Nanobody mutations against phosphocarrier protein HPr

Target, HPr from Gammaproteobacteria: MTSQLKTNLSNTSLLKTPLLKTSVSCEVVNIKGLHARAAARIVTTANQFDSTVTVTHKENIAPANSLIKLLTLNAPKGSVLVFDSEGDDCMQVSEALKILVTSGFDE

Starting nanobody: QVQLQESGGGLVQAGGSLRLSCAASGRTISNYVVGWYRQAPGKEREFVATILVIGIALYADSVKGRFTISRDNAKNTVYLQMNSLKPEDTAVYYCAARPGGGKLNPVSQDGYDYWGQGTQVTVSS

Modelled complex:
């Protein structure tokens, strides 16, 4: 699981760069869920990378760079968020967002 | 406008540890992405670790589990704790920084605006 992901990150991110895509799922673990501060941390994190990121909860989709649209996802504790990332550093931004969500949005 | 100064390098036996410091001056770097890169003789400079604005850390596979990057915003300093050092870790280590909102690949050296002068780490067998 983790070793295969690490191997794929090493192999795909360094050599040639067709526009890469990845999709990862994460469960919201903090008591307040995807509230304003949590959403702001998604925005801040995603903005440190080149890739574009969208976030999905059920049938609702938001770009990771829009605080207002992220808040409309209505994702309490226990919700599953899907991060779809596209770009040269899509594997890295996905890893960062997974760390953020699984830490409870650093709360 | 940011100046970076590495320290903490030196000679250490394989299996040993070192802690590198990257002290910043000129501006606070709390809103900066800060990374460590290294260059061994005859090789290209390579990514080691980066720490994002809110403290999320990413690592090269070759150092994952052995190295830890951390940030102390009160001291305007980023650290690289290097444990279980191997001879292949021998290199000049460089600290690099760029603003956090640049939407640039944080594991690519091309996106970093500011670089330190480097500190030598030598791991003997």
């Amino acid at each position: 699981m983790t070793s295969q992901l690490k191997t794929n990150l090493s192999n795909t991110s360094l050599l040639k760069t067709p526009l890469l895509k990845t999709s990862v799922s994460c469960e919201v673990v903090n008591i307040k869920g995807l509230h304003a501060r949590a959403a702001a941390r998604i925005v801040t994190t995603a903005n440190q990378f080149d890739s574009t990121v969208t976030v999905t909860h059920k049938e609702n989709i938001a770009p990771a760079n829009s605080l207002i649209k992220l808040l409309t996802l209505n994702a309490p504790k226990g919700s599953v968020l899907v991060f779809d990332s596209e770009g040269d550093d899509c594997m890295q931004v996905s890893e960062a967002l997974k760390i953020l969500v699984t830490s409870g949005f650093d709360e | 406008q940011v100046q970076l100064q590495e320290s903490g390098g030196g000679l250490v036996q394989a299996g040993g540890s070192l802690r590198l410091s990257c002290a910043a001056s000129g501006r606070t770097i709390s809103n900066y992405v800060v990374g460590w890169y290294r260059q061994a003789p005859g090789k290209e400079r390579e990514f080691v670790a980066t720490i994002l604005v809110i403290g999320i850390a990413l690592y090269a596979d070759s150092v994952k589990g052995r190295f830890t990057i951390s940030r102390d915003n009160a001291k305007n300093t980023v650290y690289l704790q290097m444990n279980s050092l191997k001879p292949e870790d021998t290199a000049v280590y460089y600290c690099a920084a760029r603003p956090g909102g640049g939407k640039l690949n944080p594991v690519s050296q091309d996106g970093y605006d500011y670089w330190g002068q480097g500190t030598q780490v030598t791991v003997s067998s």

The site spans two helical stretches of the target, around R41 to Q48 and Q92 to L100, and adjoining loops that include F49 and D89. The binder meets it mainly through CDR2 and CDR3. Numbering is sequential along each chain, not by an antibody scheme. All structures and binding changes are computed predictions, not measurements. Each design is made from the best one so far, the incumbent.

1. L104F replaces a CDR3 leucine that grazes target Q48, F49, D50 and D89. Here is what it does to this binder: predicted affinity falls sharply. F104 makes a backbone hydrogen bond to target D50, but binder V33 and V53 lose their hold on target Q48. Accommodating the ring probably shifts the binder.

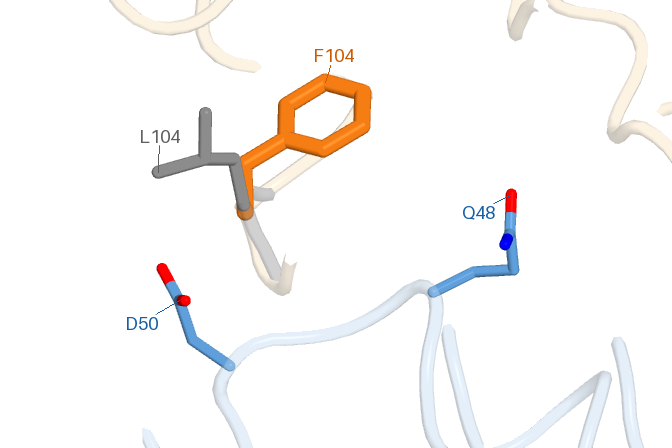
L104F near target Q48 and D50, with the old binder laid onto the new pose, the old side chain gray, the new one orange and target residues blue. Here and below, any dashes link polar atoms that lie close in one sampled model; the text goes by what most predictions agree on, which may be fewer bonds.

2. A57V/K103H changes a CDR2 alanine that brushes target I99 and a CDR3 lysine that rests on target N47 and hydrogen-bonds to the N47 and F49 backbones. According to the structural model, binding decreases greatly. V57 still brushes I99, while H103 keeps the N47 contacts but lacks the F49 bond. Histidine's shorter reach is a plausible cause, though neither mutation is isolated.

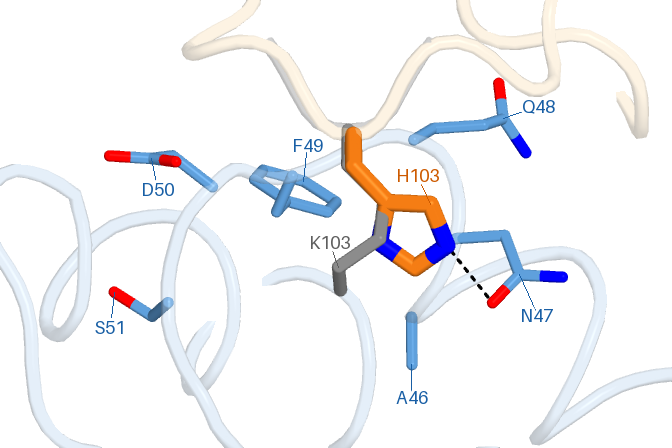
K103H beside target A46 through S51.

3. I56Y/P106Y alters a CDR2 isoleucine lying against target A96, I99 and L100 and a CDR3 proline lying against target F49. Note on this pair: it severely weakens predicted affinity. The model cannot place the binder reliably, so the new contacts are unknown. Either tyrosine may be too bulky for its hydrophobic patch.

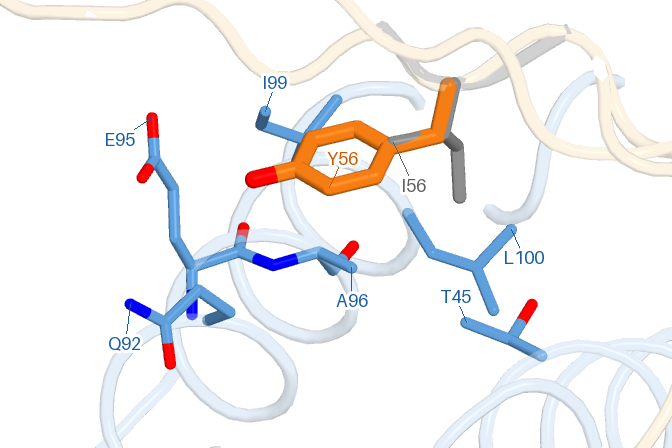
I56Y laid onto the incumbent's pose, near target A96, I99 and L100.

4. G101N/D110S changes two CDR3 residues: G101 lightly touches target N47, and D110 has no lasting target contact. Judged against the incumbent, the pair confers improved predicted binding and is carried forward. The contacts stay the same and do not explain the gain.

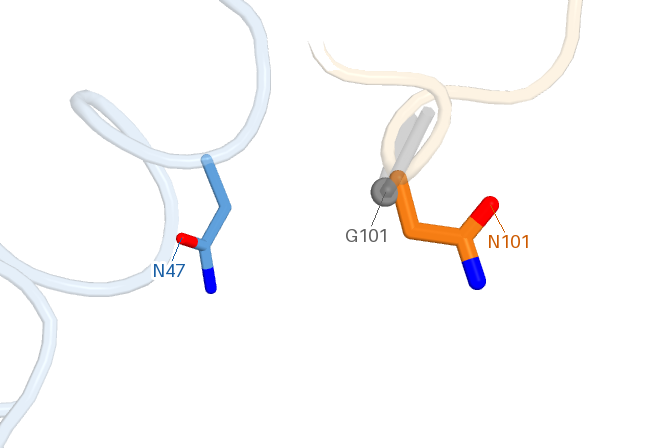
G101N beside target N47.

5. L52D/G100Y replaces a CDR2 leucine seated on target Q48 and F49 and a CDR3 glycine that skims target N47 and Q48. The effect on this binder is a steep drop in predicted affinity. No dependable pose emerges. Burying a carboxylate against F49 could be costly, as could fitting a ring where glycine sits.

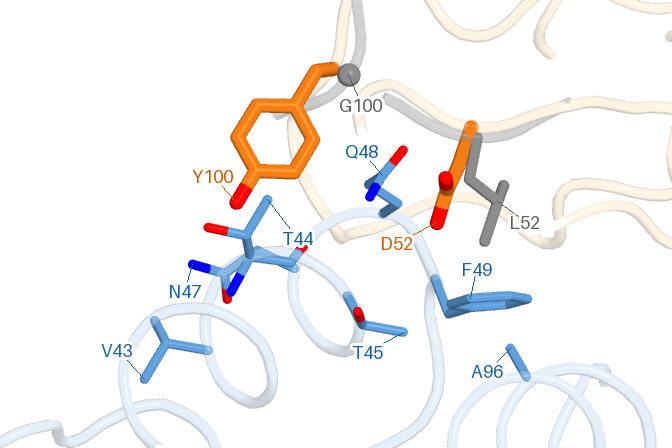
L52D/G100Y laid onto the incumbent's pose, near target N47, Q48 and F49.

6. L52T changes only that leucine, the partner of target Q48 and F49. In the structural model, binding decreases greatly. T52 loses F49 and only grazes Q48, suggesting that threonine is too short and polar to cover this surface.

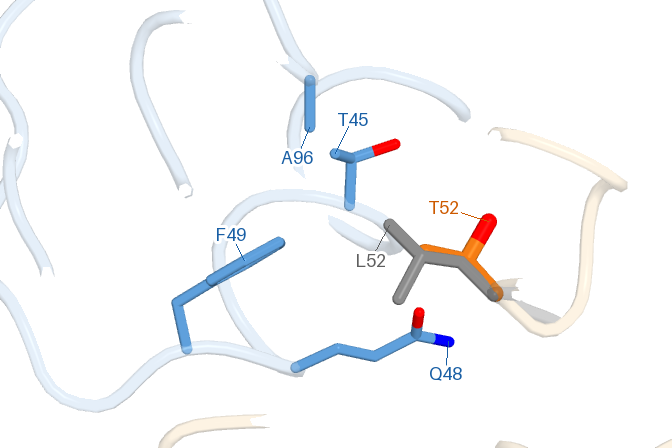
L52T with target T45, Q48, F49 and A96.

7. R98L replaces the CDR3 arginine that hydrogen-bonds to the backbone of target Q48. Note on R98L: predicted affinity is much weaker. L98 makes no stable target contact. Binder G100 and L104 gain backbone bonds to Q48, while V33, L52 and V53 each lose a contact with it. Leucine's side chain cannot donate a hydrogen bond, and the loops appear to resettle without one.

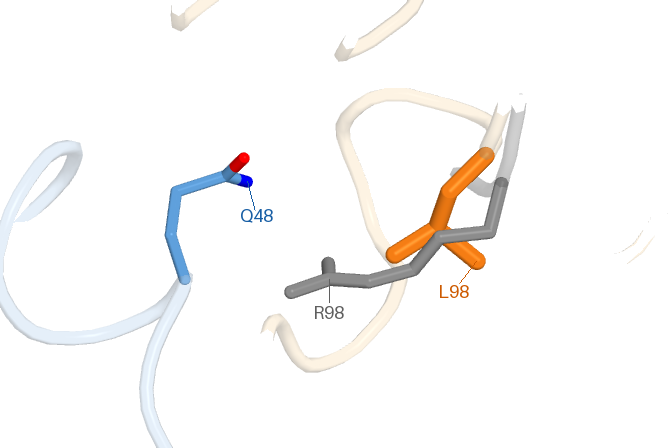
R98L beside target Q48.

8. L52T/R98L combines the previous two mutations, at residues that engage target Q48 and, for L52, F49. Against the incumbent, it confers greatly diminished predicted binding. T52 merely brushes Q48 and L98 has no steady partner. Binder V53 also lets go of Q48, and K103 loses its backbone bond to target N47. Neither mutation seems to compensate for the other.

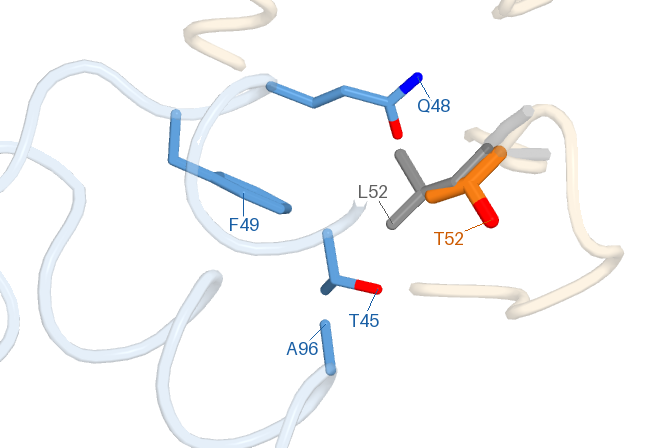
L52T in the double mutant, with target T45, Q48, F49 and A96.

9. G100Q adds a side chain to the CDR3 glycine skimming target N47 and Q48. Here is what it does: it lowers predicted affinity. Q100 makes only glancing contacts, now including target T44, and binder K103 loses its bonds to the target's N47 and F49 backbones. The added bulk may displace the loop.

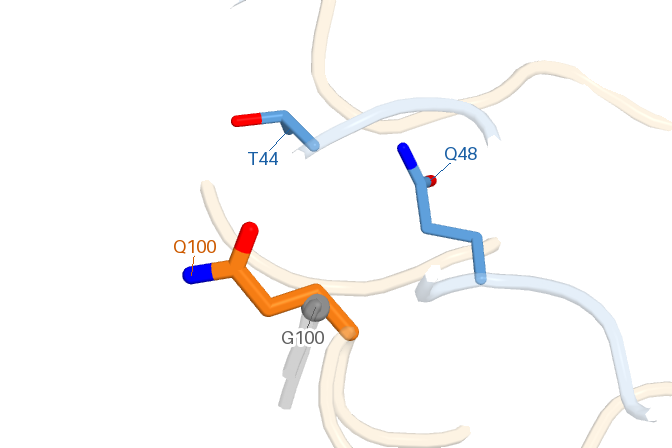
G100Q near target T44 and Q48.

10. G102L replaces another CDR3 glycine, in light contact with target N47. According to the model, binding increases, and this design becomes the incumbent. L102 brushes target N47, Q48 and F49. Its neighbor K103 loses the N47 backbone bond but gains a bond to the backbone of target A46 and packing against D50. The benefit may come from how the loop presents K103.

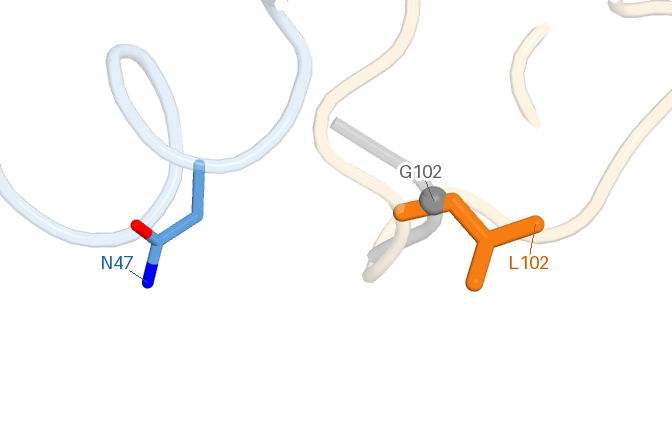
G102L beside target N47.

11. S108R changes a CDR3 serine with no consistent target contact. Note on S108R: it leaves predicted affinity about as is, and the incumbent stays. R108 just reaches target D88, apparently too loosely for the opposite charges to help.

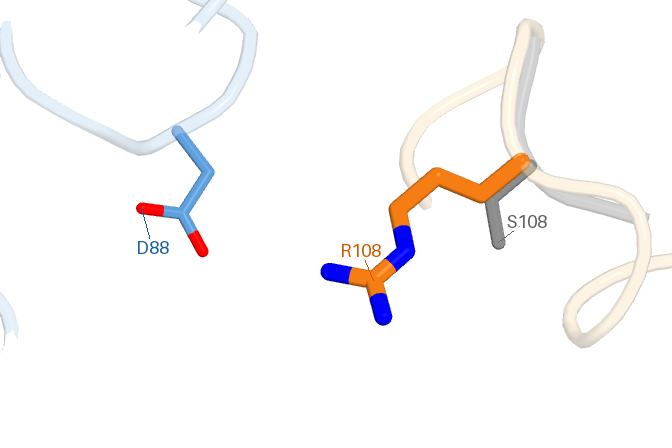
S108R near target D88.

12. I54L/S108R pairs the same serine mutation with one at a CDR2 isoleucine resting on target R41. Judged against the incumbent, predicted binding improves, and both are kept. L54 lies against target T44 as well as R41, and R108 now forms a salt bridge with target D88. Since S108R alone changes little, leucine's different branching probably matters, either directly or by helping the bridge form.

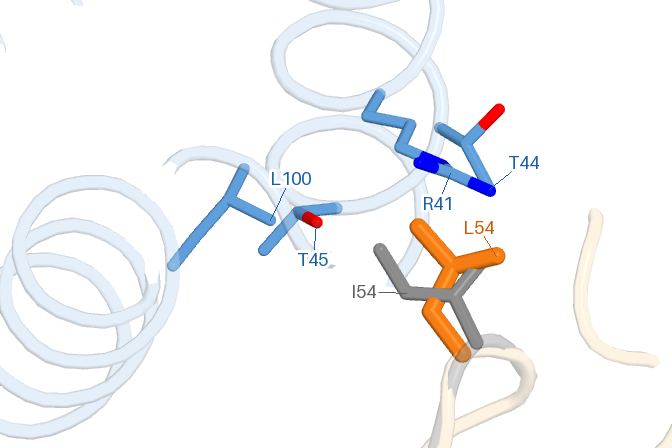
I54L among target R41, T44, T45 and L100.

13. G100D puts an acid in place of the glycine bordering target N47 and Q48. For this binder, that lowers predicted affinity. D100 settles against Q48, but binder K103 loses its bond to the backbone of target A46. As with glutamine, a side chain here seems to disturb the lysine.

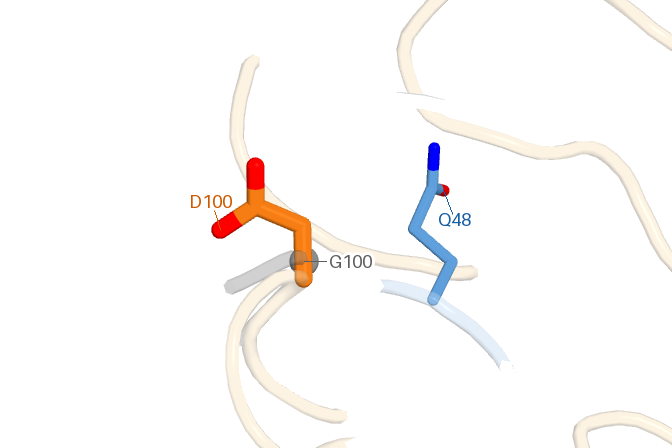
G100D beside target Q48.

14. L102S/K103G shrinks two CDR3 residues. L102 grazes target N47 to F49, while K103 in this incumbent bonds to the backbones of target A46, N47, F49 and S51 and lies against N47, F49 and D50. The model predicts decreased binding. S102 only brushes N47, G103 keeps just the N47 backbone bond, and binder L52 loses its packing with target Q48. Removing the lysine side chain is the likelier cause, though it is not tested alone.

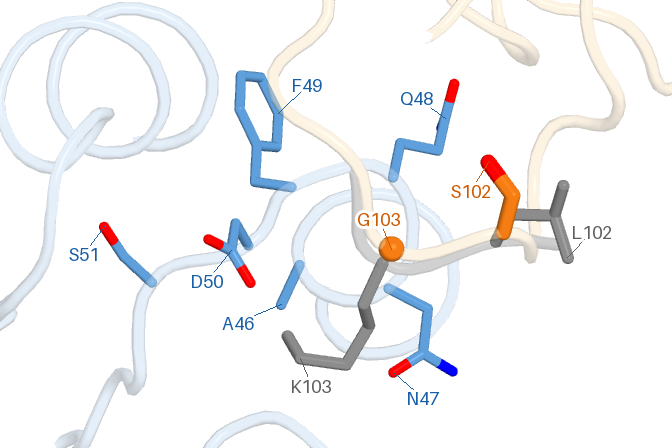
L102S/K103G along target A46 through S51.

15. G100Q returns on the current incumbent, where the glycine still skims target N47 and Q48. Note on this repeat: it weakens predicted affinity. Q100 lightly touches target T44 and Q48, and binder K103 loses its bonds to target A46 and S51, again suggesting a displaced loop.

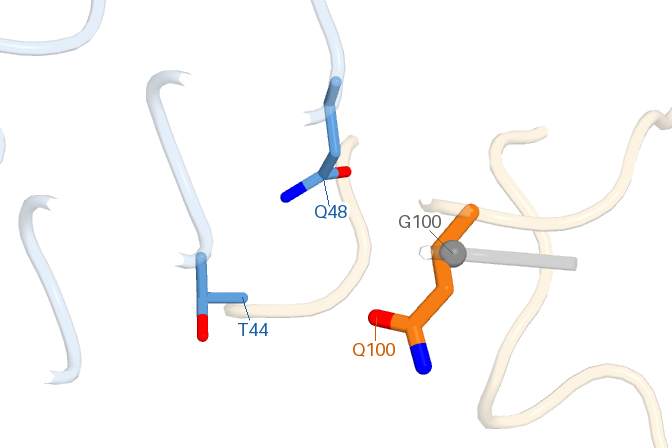
G100Q with target T44 and Q48.

16. L102R puts a charge where leucine grazes target N47, Q48 and F49. Against the incumbent, it confers essentially no change in predicted binding and is not kept. R102 makes the same light contacts, so having a sizeable side chain here may matter more than hydrophobicity.

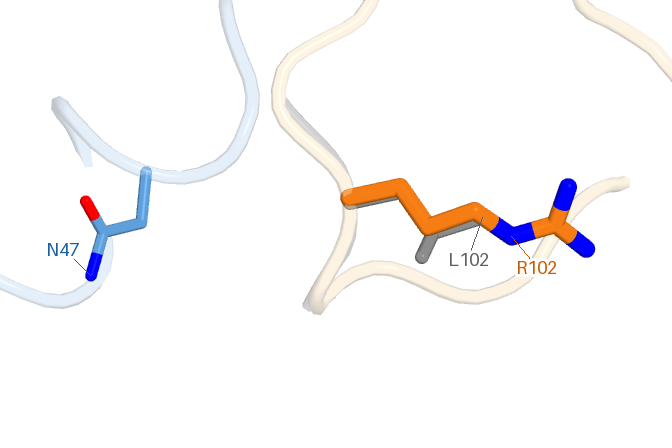
L102R beside target N47.

17. L52I/V53L alters adjacent CDR2 residues: L52 sits on target Q48 and F49, and V53 meets Q48 through packing and a backbone hydrogen bond. The pair keeps this binder's predicted affinity about unchanged, so the incumbent stands. Those contacts persist, L53 adds target T44, and binder I56 adds target T45, while binder V33 loses Q48. The gains and the loss may cancel.

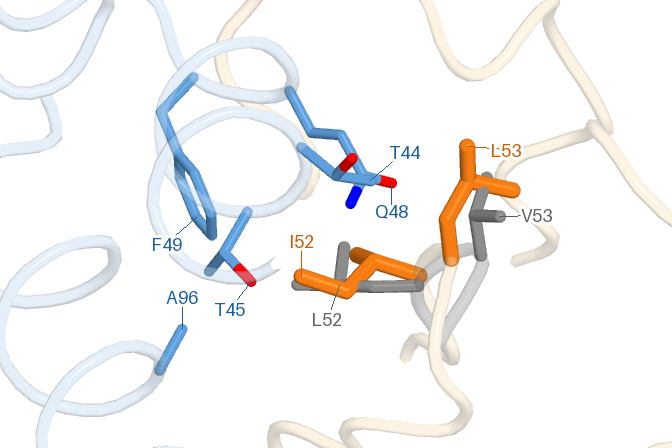
L52I/V53L with target T44, T45, Q48 and F49.

18. K103E/L104V changes the lysine bonded to the target backbone at A46, N47, F49 and S51, and the leucine brushing target Q48 to D50 and D89. According to the model, binding decreases greatly, and the binder's placement is uncertain. Glutamate cannot donate hydrogen bonds to backbone carbonyls and may repel target D50, although valine could also contribute.

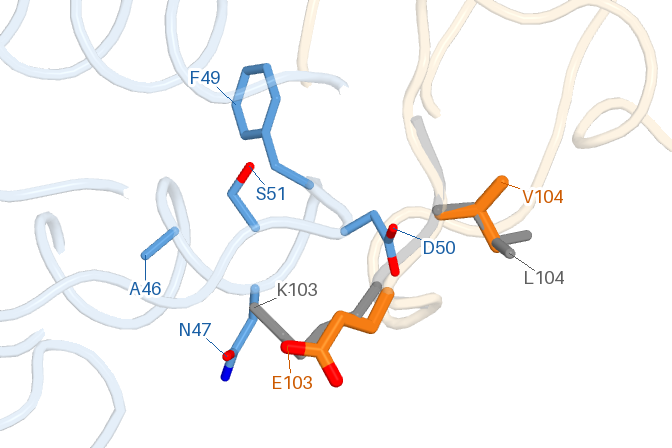
K103E/L104V laid onto the incumbent's pose, near target A46, N47, F49, D50 and S51.

The best overall is design 12, which carries I54L/G101N/G102L/S108R/D110S. Its interface is modelled with confidence, and its predicted binding is far better than that of the starting nanobody.

Final sequence: QVQLQESGGGLVQAGGSLRLSCAASGRTISNYVVGWYRQAPGKEREFVATILVLGIALYADSVKGRFTISRDNAKNTVYLQMNSLKPEDTAVYYCAARPGNLKLNPVRQSGYDYWGQGTQVTVSS

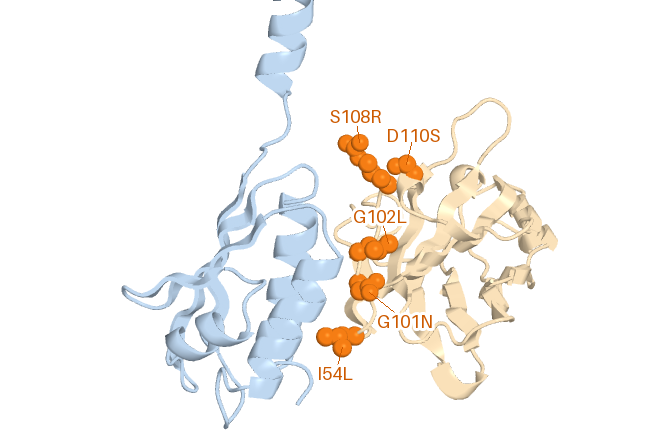
The final complex, with the target pale blue, the binder pale orange and side chains that differ from the start as orange spheres.

Against this target, the predictions favor an aliphatic CDR2 face. Binder positions 52 and 53 cover target Q48 and F49, with leucine and valine or isoleucine and leucine serving about equally. Binder I56 covers target A96, I99 and L100, while L58 and P106 also meet F49. Binder L54, against target R41 and T44, is favored together with R108, which pairs with target D88. Framework K64 supplies another salt bridge, to target E95, though its contribution is untested.

In CDR3, the predictions favor long, positively charged hydrogen-bond donors that reach the target backbone: R98 for target Q48, and K103 for target A46, F49 and S51. The surrounding binder loop does best with glycine at 100, leucine or arginine at 102, and the N101/S110 pair.

The changes to avoid in the binder are a short polar residue at 52, leucine at 98, a side chain at 100 and phenylalanine at 104. Replacing K103 or placing tyrosines at 56 and 106 also looks unfavorable, though that evidence comes only from paired mutations.